The binder covers an acidic surface of VacJ, a protein from an unclassified Leptospira. This surface comprises a helix and its neighbouring loops, together with a C-terminal tail rich in aspartate, glutamate and phenylalanine. All structures and effects described here come from computational prediction, and none has been confirmed by experiment.

The target sequence is: MKVLKLRGNMSIINRSTIILFHKKPLIEWQNSIFPEDTMEYEEDFFQNDQAHVYLIPEFDFEENVDTWLKENYIHIFEDVLEDWCTNEALWPKNLTYAMFKDWFHINYQSMVLDTLDEPIIKDDDDDFFEDEED

The starting design, an 86-residue minibinder, is: SYAGLSLKEKKKAVKDLVRSEVPSPFQRIRVKRVVKELLKIPDPKERAEALRVSLMALIKKNAPRFQLPPAKRVELVEKIAEILGS

The predicted pose of the binder on its target:
Amino acid sequence: MKVLKLRGNMSIINRSTIILFHKKPLIEWQNSIFPEDTMEYEEDFFQNDQAHVYLIPEFDFEENVDTWLKENYIHIFEDVLEDWCTNEALWPKNLTYAMFKDWFHINYQSMVLDTLDEPIIKDDDDDFFEDEED
Amino acid sequence: SYAGLSLKEKKKAVKDLVRSEVPSPFQRIRVKRVVKELLKIPDPKERAEALRVSLMALIKKNAPRFQLPPAKRVELVEKIAEILGS
């Protein structure tokens, strides 16, 4: 059995993270706008690749995370909505922080470690295949 | 027919197809990652079959987010496999 040795290549990054697991209201919205292509809400949400993970700033104290989210949640909420439906006319109207907290289990993790020593690449969806060779 | 295209031309055809057929940027990235990995398979027939299996699994897992009718999902997978398996 091969054991991965991480300590020599492991670095803490200057970010924390939130992991968003959608709750039943998101699935109800999805089903209401696409009634011909419905899905069931799965209570075992953490065992599938359905979460959205966001790098967010470091915080000295965990209570400052909620303050930051209250000021910044809208763009995160819109990013998730776009993943499910790019037609903004079908999005819920008047997004609020209360709605954001009702639609997602929000899991905060203060420490993120990078197991690679190469720089993180911020990839654009418009760079589908890079024309580096040929 | 795609058999006469270079690899670069086949990659461009897949890029254009995915951009036109898959509205969600997140799902385009998921497709890109699967294709990029499976392009490492040198045999075209083996590559095409791997693409069919893996892309169908990806689409089934993420189906509503692809924002495509079920028949179009299958058609998309077959077109990608045809292009890159030629």

Initially, binder helix 1 lies against Phe128 and Phe129 in the target's tail, while helix 2 spans from the tail to target Asp83. The binder loop carrying Pro64, Arg65 and Gln67 reaches target Gln30 and the stretch from Asp83 to Thr86. Every mutation is in the binder, and each mutant is compared with the parent sequence, the best design up to that point.

Gln27Ala, in helix 2, is predicted to be harmful. The glutamine hydrogen bonds to target Asp83, which a methyl group cannot do. The mutant has no reliable binding pose, so the loss of this bond is only a likely explanation.

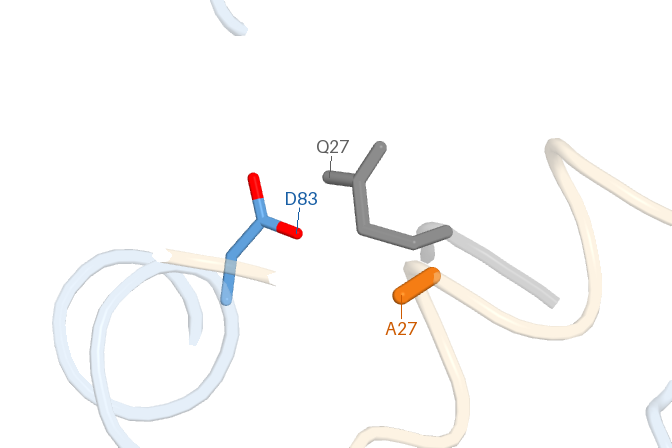
Gln27Ala near target Asp83, with the old side chain in gray, the new one in orange and target residues in blue. Only one of the repeated predictions is pictured each time, with dashes for its possible hydrogen bonds; a bond that most other predictions lack is treated as absent in the text.

With Lys32Glu and Arg65Tyr together, predicted affinity decreases sharply. In the parent sequence, Lys32 of helix 2 forms a salt bridge with target Asp123 and rests on Phe128, while Arg65 pairs with target Asp83 and lies against Gln50 and Trp84. The mutant cannot be placed with confidence. Both mutations remove a positive charge facing an aspartate, and either could be responsible.

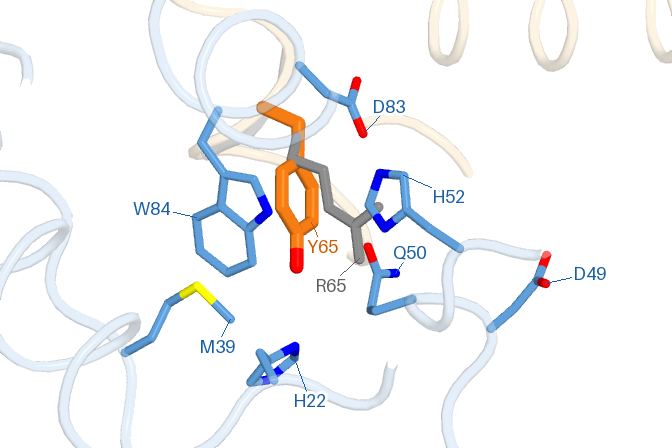
Arg65Tyr, with target residues including Gln50, Asp83 and Trp84.

Asn62Gly, in helix 3, is predicted to be harmless. Neither residue makes a stable contact with the target, so there is apparently little to lose. The parent sequence is retained, as it is after every tie.

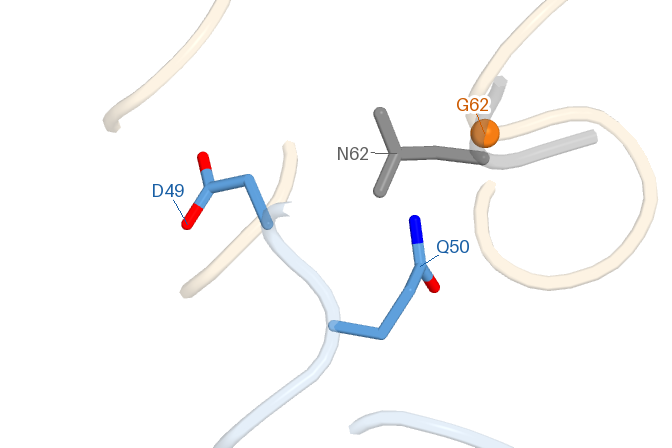
Asn62Gly beside target Asp49 and Gln50.

Ile29Val, in helix 2, leaves the ranking about the same. The shorter valine gives up the isoleucine's packing against target Asp125, while binder Pro64 gains contact with target Trp84. The lost contact may be minor, or the gain may offset it.

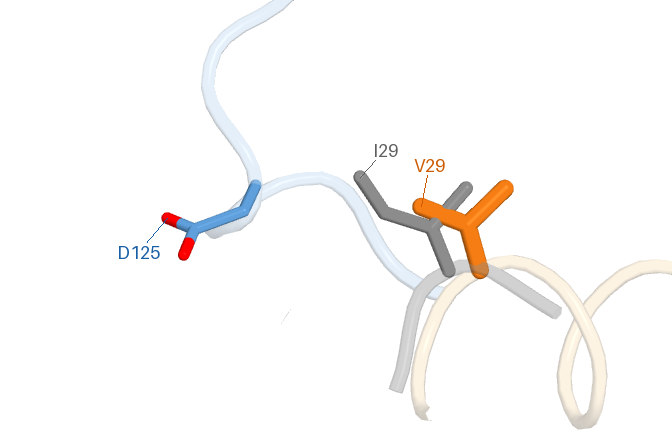
Ile29Val and target Asp125.

The loop mutant carrying Arg65Glu and Gln67Arg ranks far lower. Originally, Arg65 pairs with target Asp83, and Gln67 touches target Cys85 and hydrogen bonds to the Thr86 backbone. No dependable pose emerges for the mutant. A glutamate facing Asp83 would be repelled, and an arginine two positions away does not rescue the design, although the two effects cannot be separated.

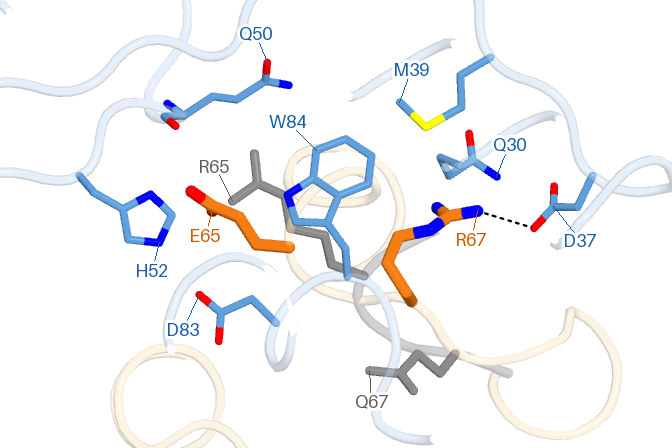
Gln67Arg and Arg65Glu, with target residues including Gln50, Asp83 and Trp84.

Gln67Glu alone is predicted to be helpful, and the mutant becomes the parent sequence. The glutamate keeps the hydrogen bond to the backbone of target Thr86 and also bonds to and packs against its side chain. A carboxylate accepts hydrogen bonds well, which may suit this neutral spot on an acidic target. Helix 2 also adjusts: binder Arg30 switches from target Asp49 to Asp83, and binder Ser24 loses its bonds to Asp83.

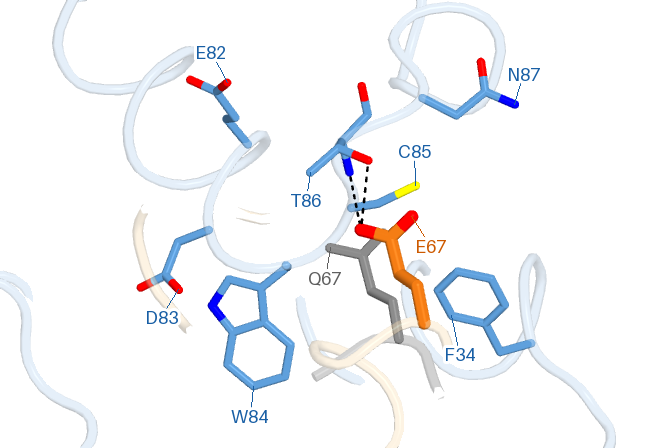
Gln67Glu, with target residues including Cys85, Thr86 and Asn87.

When Lys15Gln and Asn62Lys are combined, predicted affinity increases, and both are carried forward. In helix 1, Lys15 simply rests on target Phe128, whereas the glutamine hydrogen bonds to that residue's backbone and contacts Phe129 as well. Position 62, previously unengaged, now forms a salt bridge and a hydrogen bond with target Asp49. Either mutation could account for the gain.

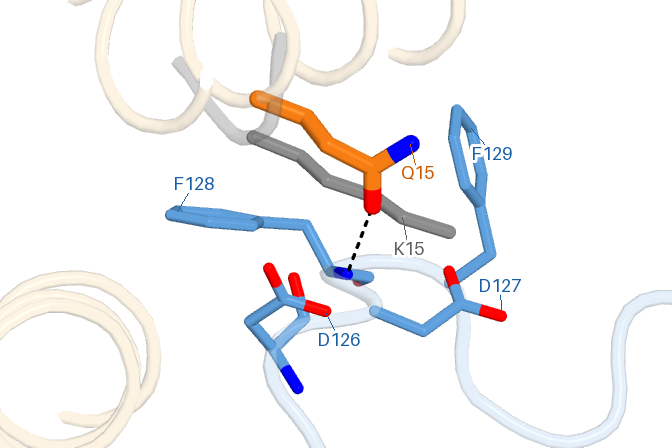
Lys15Gln beside target Asp126, Asp127, Phe128 and Phe129.

The Phe26Lys mutant ranks higher and becomes the parent sequence. In helix 2, the phenylalanine lies against target Asp79, Glu82 and Asp83, whose charges it cannot balance. Lysine preserves the packing against Asp83 and forms a salt bridge with Asp79, so better charge complementarity is the probable cause.

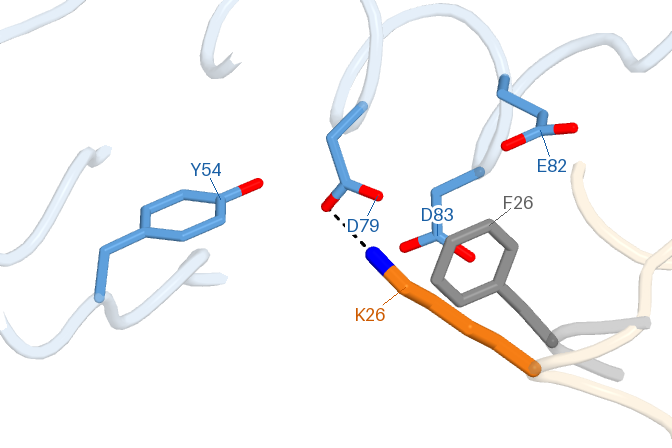
Phe26Lys with target Tyr54, Asp79, Glu82 and Asp83.

Val14Ala, in helix 1, produces no appreciable change in predicted affinity. Alanine still touches target Phe128, as valine does, suggesting that a small nonpolar group is sufficient here.

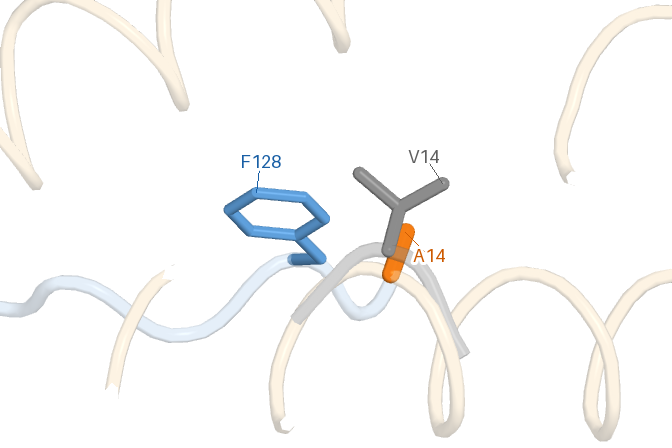
Val14Ala and target Phe128.

Arg65Ile is predicted to be very harmful. The arginine hydrogen bonds to target Gln50, lies against Trp84 and forms a salt bridge with Asp83, whereas isoleucine only grazes Asp83. Binder Lys62 also loses its salt bridge to target Asp49. This single mutation isolates the importance of Arg65, which probably rests on its combination of reach, charge and hydrogen-bond donors.

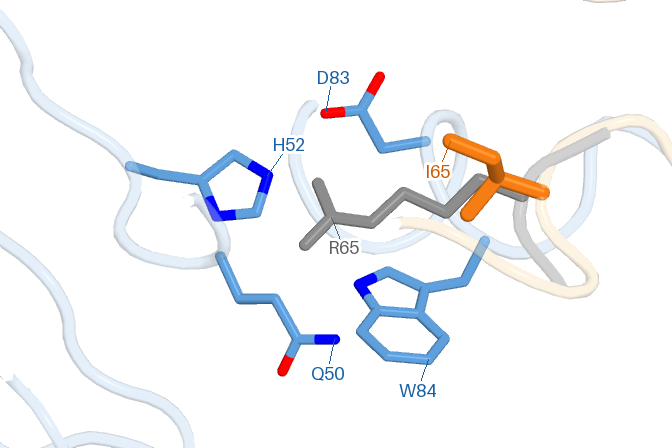
Arg65Ile with target Gln50, His52, Asp83 and Trp84.

Pairing Lys32Tyr with the reversion Glu67Gln gives a mutant that ranks lower. Lys32 by now pairs with target Glu130 and hydrogen bonds to the backbone of Asp125 and Asp127; tyrosine only packs against the tail. Gln67 bonds to the target backbone at Glu82, Asp83 and Thr86, but lacks the glutamate's bond to the Thr86 side chain. The reversion undoes an earlier gain, so the decline cannot be assigned to the tyrosine alone.

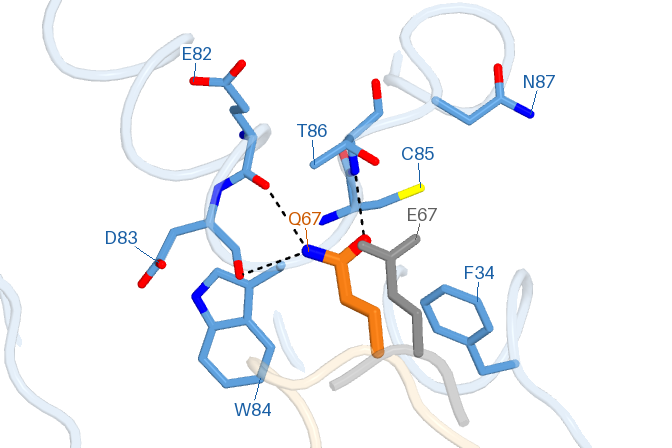
Glu67Gln, with target residues including Glu82, Asp83 and Thr86.

Val14Ala with Pro64His is predicted to be harmless. Alanine again maintains contact with target Phe128. Histidine keeps the proline's contacts with target Gln30 and Met39 and trades Trp84 for Asp37, an apparently even exchange.

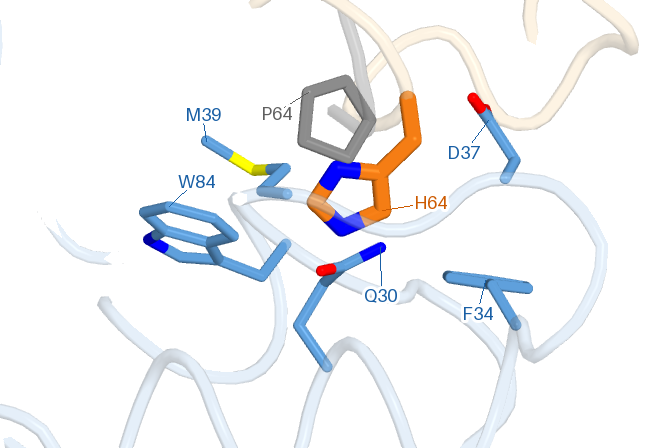
Pro64His with target Gln30, Phe34, Asp37, Met39 and Trp84.

For Pro64Met, predicted affinity decreases. Proline sits against target Gln30, Met39 and Trp84, but methionine finds no lasting contact, and binder Gln27 loses its hydrogen bond to target Asp83. Since histidine is tolerated, size alone is an unlikely cause; the flexible, nonpolar side chain may simply fail to settle on this partly polar patch.

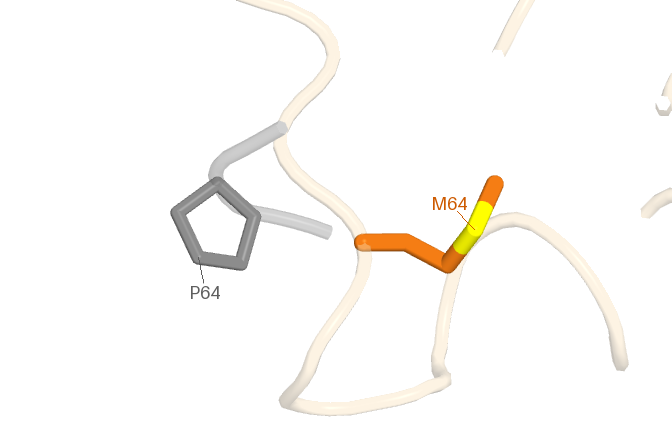
Pro64Met, with the old binder laid onto the new pose and no target residue near enough to be drawn.

The helix 1 mutant with Lys8Gly and Val14Ala ranks level with the parent sequence. Lys8 rests on target Phe129, which glycine scarcely reaches, and alanine still meets Phe128. The lysine's contact therefore seems dispensable.

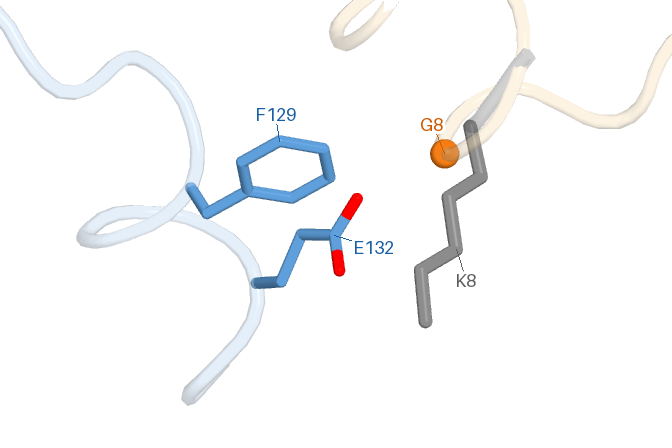
Lys8Gly near target Phe129 and Glu132.

Leu7Lys and Lys26Arg together leave predicted affinity essentially unchanged. Position 7, in helix 1, loses its contact with target Asp134. Arginine keeps the lysine's salt bridge to target Asp79 and also pairs with Asp83. Either basic residue appears to serve at position 26, though opposing effects of the two mutations could cancel.

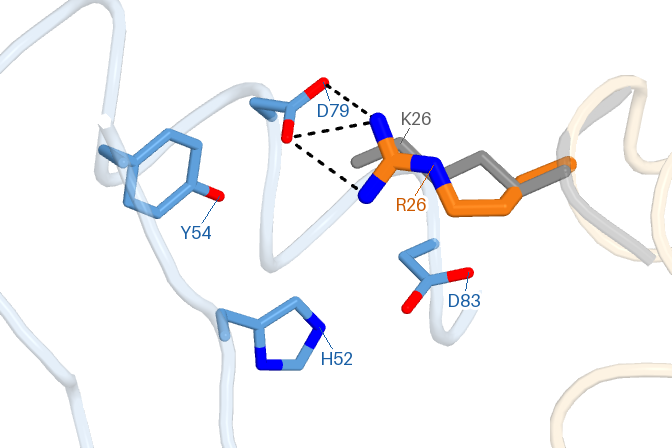
Lys26Arg with target His52, Tyr54, Asp79 and Asp83.

The combination of Lys8Met and Pro64Ser is predicted to be helpful, and both enter the parent sequence. Methionine lies against target Phe129 as the lysine does, but offers the ring an uncharged partner. Serine gives up the proline's packing on target Met39 and Trp84, hydrogen bonds to Gln30, and contacts Phe34 and Asp37. Both changes are chemically plausible, and neither is tested alone.

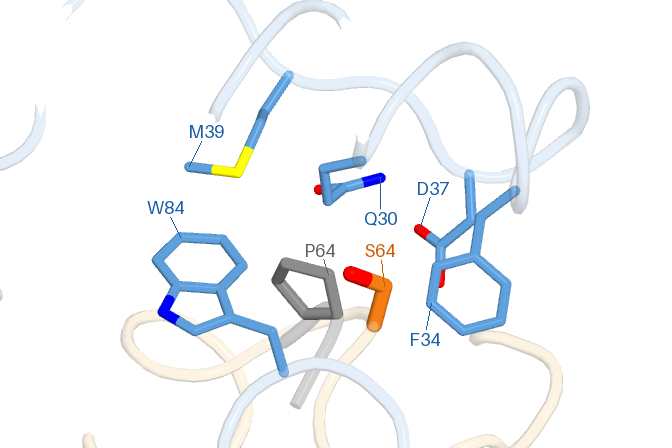
Pro64Ser with target Gln30, Phe34, Asp37, Met39 and Trp84.

Lys12Ile with Arg65Gly ranks much lower. In helix 1, isoleucine preserves the lysine's contact with target Phe129. Glycine replaces the arginine's interactions with target Gln50, Asp83 and Trp84 by a backbone hydrogen bond to Asp83, and the binder shifts position. Given the effect of Arg65Ile, loss of the arginine is the likelier cause.

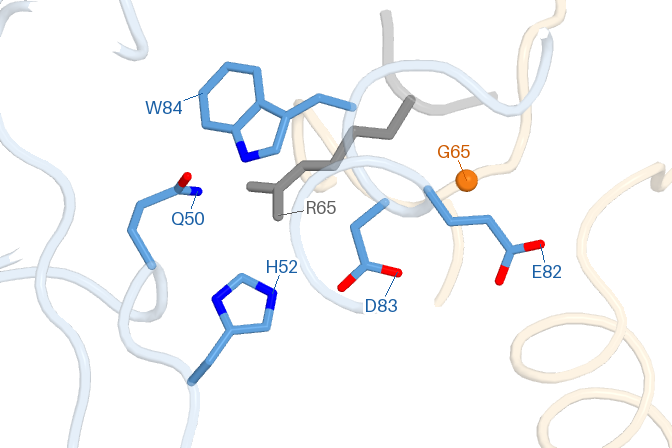
Arg65Gly, with target residues including Gln50, Asp83 and Trp84.

Introducing Gln15Glu and Pro25Ala causes a large decrease in predicted affinity. Glutamate still touches target Phe128 but loses the glutamine's hydrogen bond to its backbone and the contact with Phe129. Pro25, in helix 2, only brushes target Thr86, and alanine makes no stable contact. The binder moves, and its Met8 and Lys12 leave target Phe129. Repulsion from the acidic tail is plausible, but removing the proline may also alter helix 2.

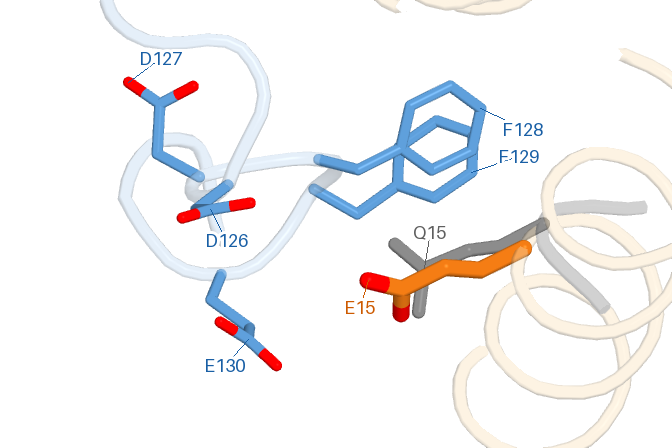
Gln15Glu beside target Asp126, Asp127, Phe128, Phe129 and Glu130.

The best design carries Lys8Met, Lys15Gln, Phe26Lys, Asn62Lys, Pro64Ser and Gln67Glu. It ranks far higher than the starting design, and its interface is predicted with confidence.

Its sequence is: SYAGLSLMEKKKAVQDLVRSEVPSPKQRIRVKRVVKELLKIPDPKERAEALRVSLMALIKKKASRFELPPAKRVELVEKIAEILGS

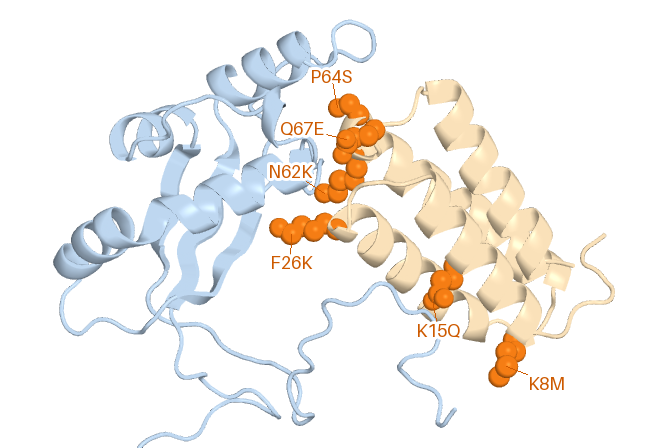
The final complex, with the target in pale blue, the binder in pale orange and side chains that differ from the start as orange spheres.

Overall, the predictions favor a binder that meets this target's carboxylates with basic side chains and hydrogen-bond donors. Target Asp83 is central, engaging binder Gln27, Arg30 and especially Arg65, whose every replacement occurs in a far lower-ranking mutant. Binder position 26 favors lysine, or apparently arginine, opposite target Asp79, and position 67 favors glutamate at target Thr86.

With less certainty, because the evidence comes from paired mutations, the predictions favor binder Lys32 along the acidic tail, Lys62 at target Asp49, Ser64 at target Gln30, and Met8 and Gln15 against the tail's phenylalanines. Binder positions 14 and 29 tolerate smaller side chains. The changes to avoid are removing Arg65, truncating Gln27, placing methionine at position 64 and, probably, putting a negative charge at position 15 or 32, beside the target's own acidic residues.